Biochemist: What are we starting with, and how does it sit? I have the target, a Knr4/Smi1-like domain-containing protein from Burkholderiales: MTIQLPTVYRAFIDTNGLFEGFAVLSGEERYVILWGEDEVATANSEMDVDVYAPGFVAFAGNGGGEIYAFDAVGAVFMLPMIGMEPEAAIKVADDFLELARGFQRAVSSGK

And the starting design, a 67-residue minibinder: NIEEEEAEELLKIMEPIFKELVEKNLFDLARNLHIFERQKIKDPKAKKKLRRLYWRAMREFQKKLKQ

Structural biologist: The binder's helix 2 lies against the target's Glu20, Ile33 and glycine loop, Gly63 to Gly65. Helix 3 runs from the target's acidic Glu39 and Glu46 to its nonpolar Met81 and Ile82. Every structure and binding outcome here is computed, not measured.

Biochemist: What does Arg31Gly do in the first round?

Structural biologist: Predicted binding is unchanged. On helix 2, arginine hydrogen-bonds to the backbone of target Asn62 and rests against Gly63 and Gly64. Glycine only grazes that loop, so the side chain seems dispensable. The starting design remains our baseline, the best so far.

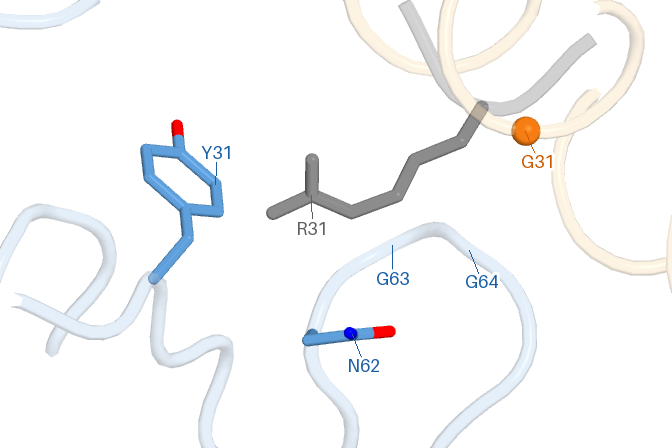
Arg31Gly near target Asn62, Gly63 and Gly64, with the old side chain gray, the new one orange and target residues blue. Only one of the repeated predictions is pictured each time, with dashes for its possible hydrogen bonds; the discussion ignores those that don't recur across predictions.

Biochemist: And Leu65Glu, on helix 3?

Structural biologist: It is disfavored by the calculation. Leucine brushes target Ile82, and the variant cannot be placed reliably. A charge may be unwelcome beside that hydrophobic side chain.

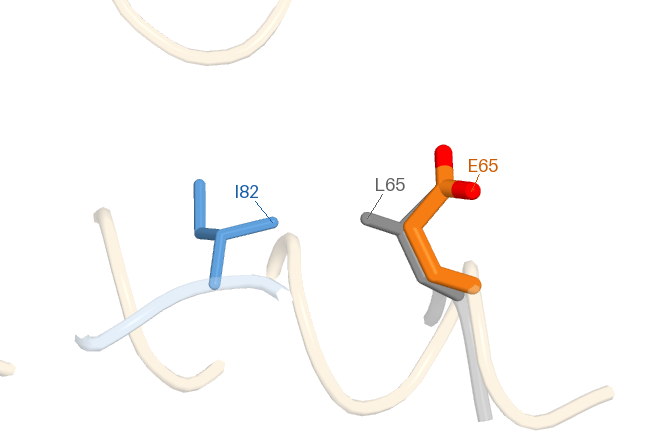
Leu65Glu beside target Ile82.

Biochemist: What about Arg52Asn, on the same helix?

Structural biologist: The predicted effect is neutral. Arginine forms a salt bridge with target Glu46, while asparagine finds no lasting partner, so that bridge appears optional.

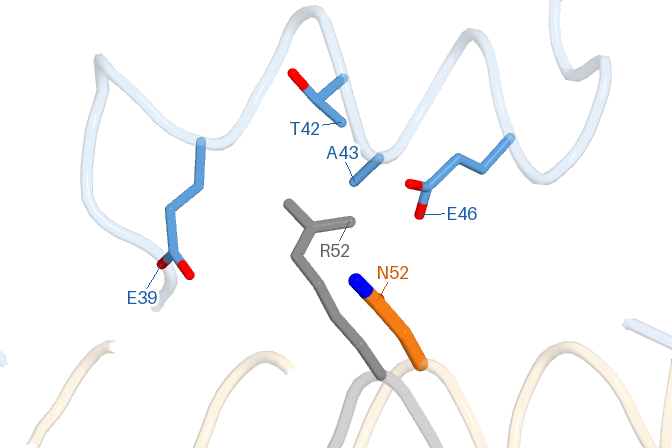
Arg52Asn with target Glu39, Thr42, Ala43 and Glu46.

Biochemist: How does Tyr54Trp fare?

Structural biologist: Predicted binding stays level. Both rings reach from helix 3 to lie on target Gly64. Tyrosine hydrogen-bonds to the target backbone at Gly65, tryptophan at Gly63 and Gly64. Glycines leave their backbone accessible, which may suit either hydrogen-bonding ring.

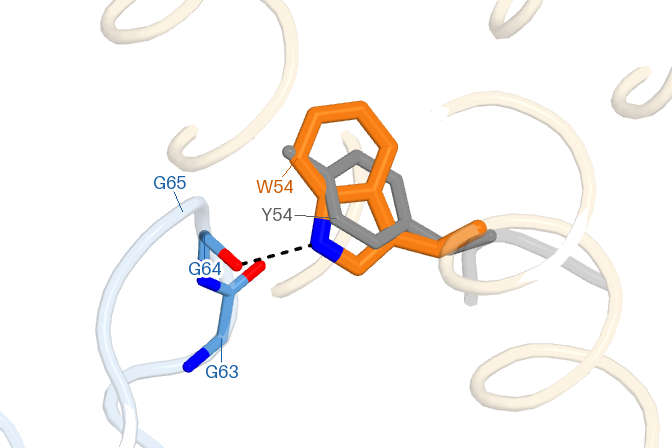
Tyr54Trp against target Gly63, Gly64 and Gly65.

Biochemist: And Lys63His?

Structural biologist: The calculation has no preference. Neither residue, late in helix 3, keeps a steady hold on the target.

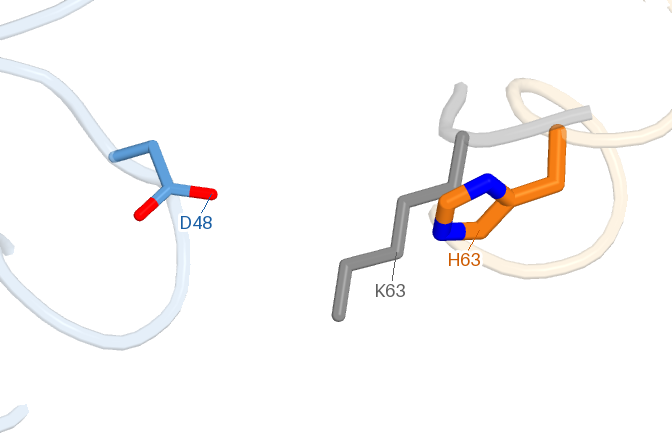
Lys63His near target Asp48.

Biochemist: What happens next door, with Gln62Leu?

Structural biologist: It is predicted to weaken binding. Glutamine leans on target Tyr52 and hydrogen-bonds to the backbone of Met81. Leucine's side chain cannot make that bond, a plausible cause, though the variant's placement is too uncertain to tell.

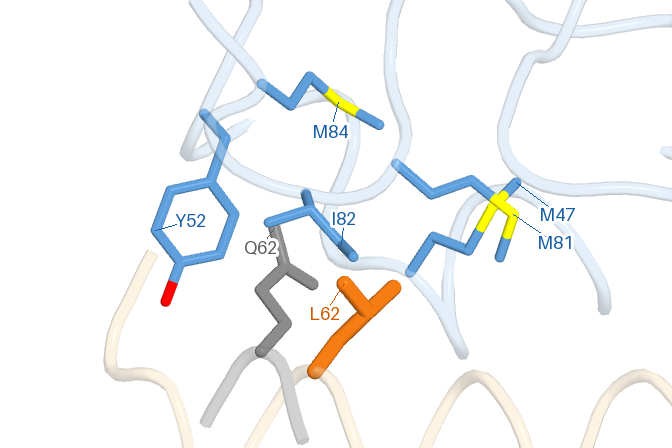
Gln62Leu among target Tyr52, Met81 and Ile82.

Biochemist: How about Arg59Phe?

Structural biologist: Predicted binding is about the same. On helix 3, arginine's hydrogen bond to the backbone of target Glu46 gives way to a ring lying against Glu46, Met47, Asp48 and Tyr52. Binder Arg31 loses loop contacts meanwhile, and the added packing brings no net gain.

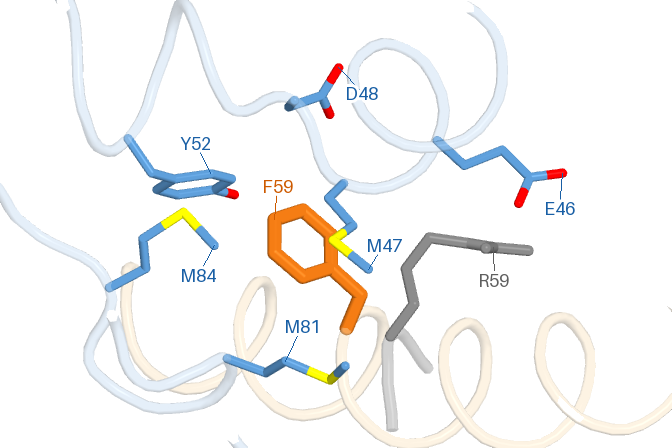
Arg59Phe with target Glu46, Met47, Asp48 and Tyr52.

Biochemist: And Ile35Lys, on helix 2?

Structural biologist: The predicted effect is negative. Isoleucine nestles against target Tyr31 and Gly63, whereas the lysine variant yields no trustworthy arrangement. Losing that nonpolar packing may be costly in this baseline.

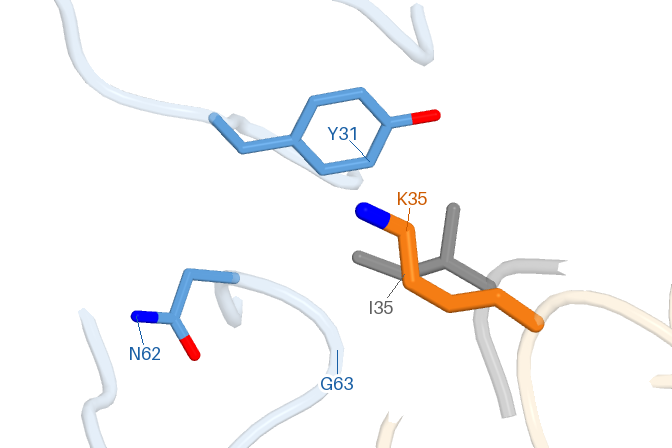
Ile35Lys near target Tyr31, Asn62 and Gly63.

Biochemist: What does Trp55Arg do?

Structural biologist: Predicted binding is improved, and this becomes the baseline. Tryptophan, midway along helix 3, contacts target Trp35, Ala43 and Met81. Arginine keeps those, reaches Met47 and forms a salt bridge with Glu39, while binder Lys48 gains one with target Asp38. A long aliphatic stem with a positive tip probably suits this nonpolar patch edged with acids.

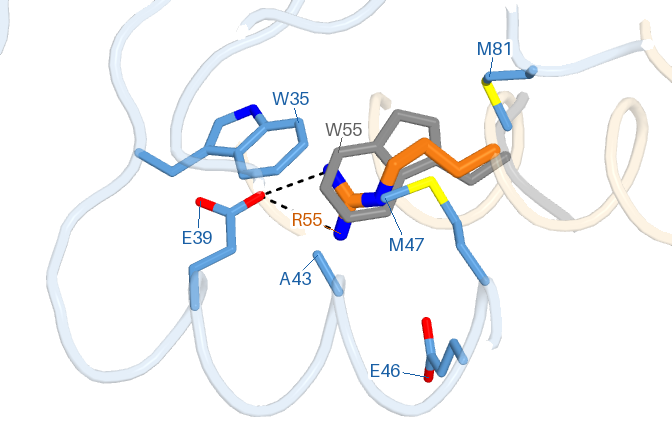
Trp55Arg among target Trp35, Glu39, Ala43, Met47 and Met81.

Biochemist: And its neighbor, Arg56Lys?

Structural biologist: Predicted binding is reduced. Arginine pairs with target Glu46, but the shorter lysine makes no persistent contact. Binder Gln39 also loses its hydrogen bond to target Glu20, so the cost may not be purely local.

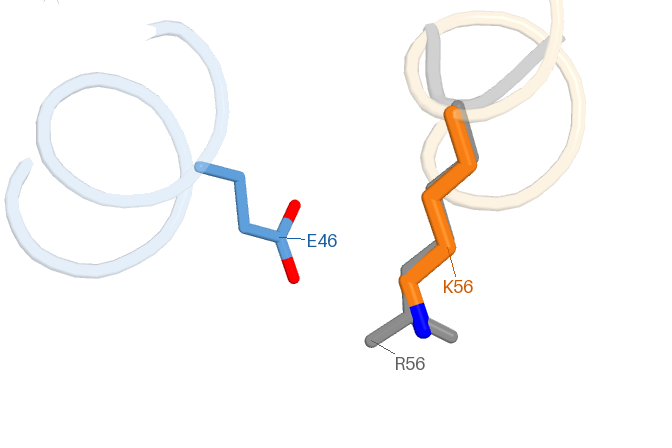
Arg56Lys beside target Glu46.

Biochemist: What about His34Glu?

Structural biologist: It is predicted to weaken binding greatly. Histidine, on helix 2, sits against target Gly63 and hydrogen-bonds to its backbone. The variant has no dependable bound structure. Histidine may be donating to a backbone carbonyl, which a charged glutamate cannot do.

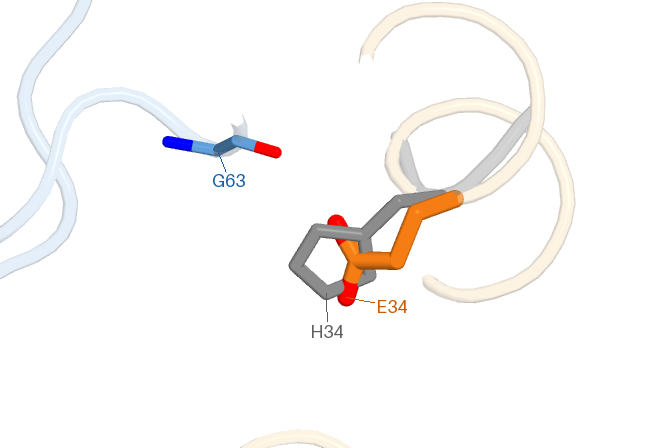
His34Glu near target Gly63, with the variant laid onto the earlier design's pose.

Biochemist: How does Arg38Phe come out?

Structural biologist: It is favored by the calculation and joins Trp55Arg in the baseline. This helix 2 position gives up a salt bridge with target Glu20 but stays against Ile33, which may prefer a nonpolar ring. Other contacts shift too: binder Tyr54 gains a hydrogen bond to the backbone of target Gly64, and binder Ile35 leaves target Tyr31 for Gly64.

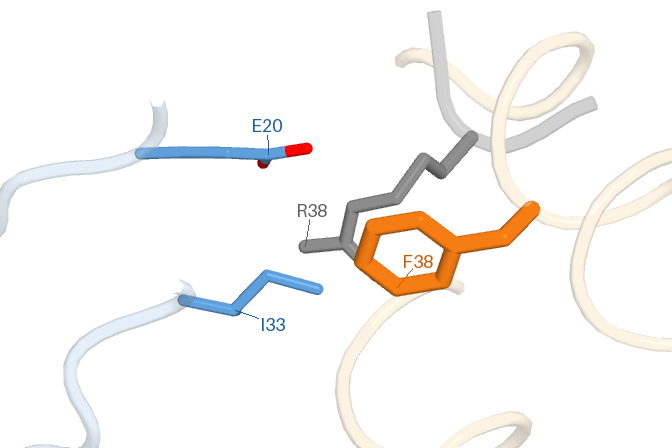
Arg38Phe with target Glu20 and Ile33.

Biochemist: What does Arg56Lys do on this baseline?

Structural biologist: Predicted binding is unchanged. Lysine loses the salt bridge but now still touches target Glu46. The earlier penalty seems to depend on the surrounding design.

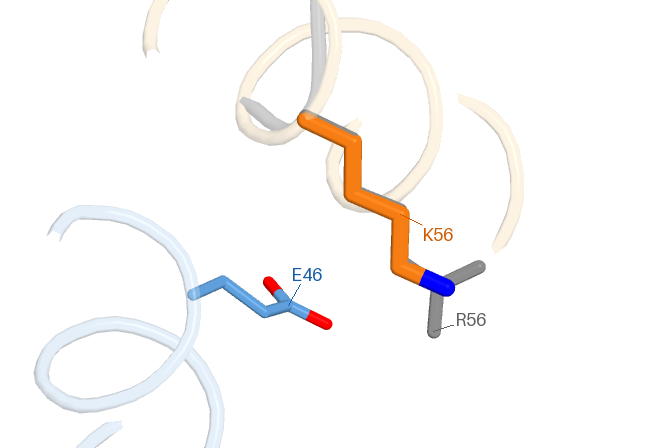
Arg56Lys next to target Glu46.

Biochemist: And Phe61Thr?

Structural biologist: The calculation disfavors it. Both residues meet target Ile82 from helix 3, but the smaller, more polar threonine probably covers it less well. Binder Ile35 also slips off target Gly64.

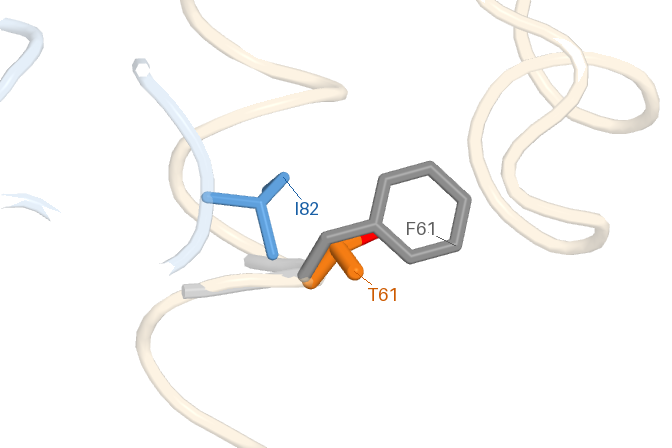
Phe61Thr against target Ile82.

Biochemist: What happens with Arg56Ala?

Structural biologist: The predicted effect is neutral. Alanine gives up the bridge to target Glu46 and replaces it with nothing, suggesting this baseline can do without it.

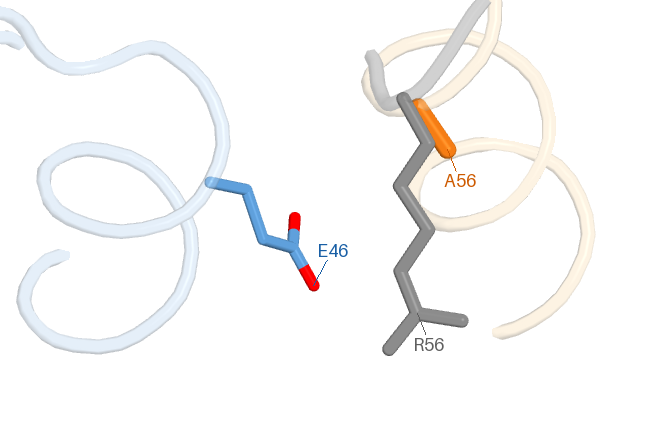
Arg56Ala near target Glu46.

Biochemist: How does Ile35Lys fare now?

Structural biologist: This time predicted binding holds steady. Isoleucine rests on target Gly64, and lysine just skims Gly63. With the packing against target Tyr31 already gone, there may be less to lose.

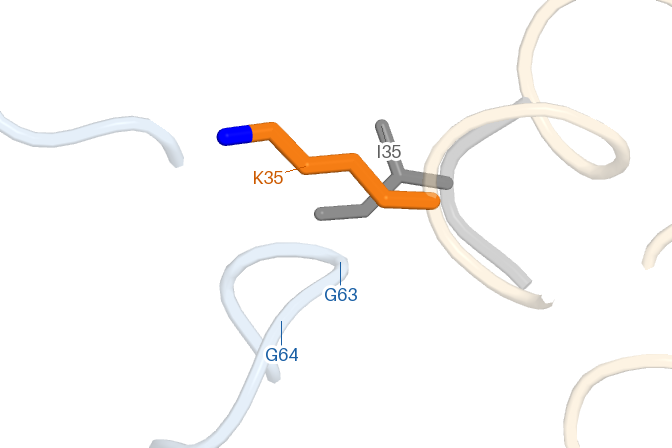
Ile35Lys beside target Gly63 and Gly64.

Biochemist: And Arg59Gly?

Structural biologist: It is predicted to strengthen binding and is carried forward. In the baseline, arginine lies on target Met47 and pairs with Asp48. Glycine hardly reaches the target, and binder Lys63 takes over the bridge to Asp48, while binder Arg55 loses one to target Glu46. Removing bulk might let neighbors settle, but the contacts don't clearly explain the gain.

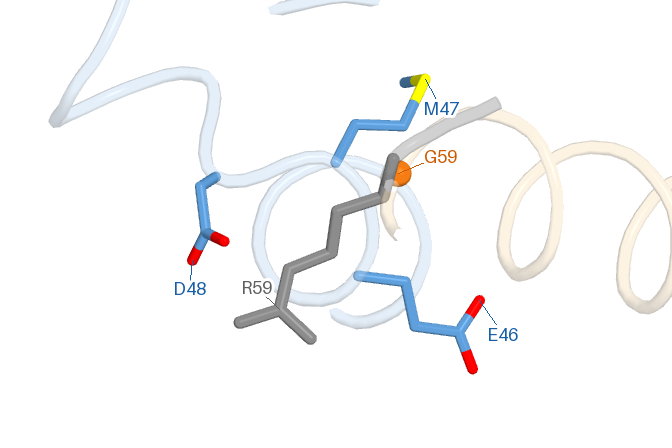
Arg59Gly with target Glu46, Met47 and Asp48.

Biochemist: With that glycine in place, what about Arg56Lys?

Structural biologist: The calculation finds little difference, so arginine stays. Lysine keeps touching target Glu46 without the salt bridge, which again looks dispensable.

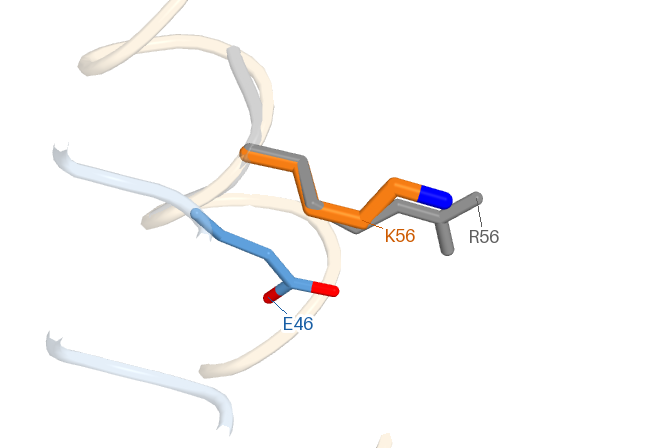
Arg56Lys alongside target Glu46.

Biochemist: Which design comes out best overall?

Structural biologist: Trp55Arg + Arg38Phe + Arg59Gly. Its predicted binding is greatly improved over the start, and its interface is modelled with confidence. The sequence is: NIEEEEAEELLKIMEPIFKELVEKNLFDLARNLHIFEFQKIKDPKAKKKLRRLYRRAMGEFQKKLKQ

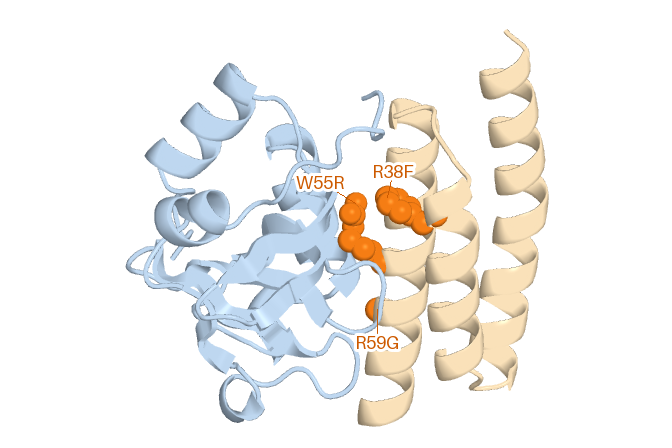
The whole final complex, target pale blue and binder pale orange, with Trp55Arg + Arg38Phe + Arg59Gly marked by orange spheres.

Biochemist: So what does this target want from a binder?

Structural biologist: The predictions favor long, positive side chains along the target's acidic helix. Binder Arg55 is the clearest case, lying across target Trp35, Ala43 and Met47 while pairing with Glu39. Binder Lys48 and Arg51 add salt bridges nearby, though neither is varied here. Not every bridge matters: binder position 52 tolerates asparagine, 56 is sensitive only in an earlier baseline, and 59 is favored as glycine.

At the target's glycine loop, they favor side chains that hydrogen-bond to backbone, namely binder His34 and either tyrosine or tryptophan at 54. Binder Gln62 does a similar job at the target loop spanning Met81 to Gly83. Hydrophobic spots appear to want nonpolar cover, with binder Phe38 on target Ile33, and binder Phe61, Leu65 and the untested Met58 around target Ile82.

The calculation argues most strongly against glutamate at binder position 34, and also against glutamate at 65, leucine at 62 and threonine at 61. Lysine at 35 or 56 is disfavored in one baseline and tolerated in another, so judge each change in the design that will carry it.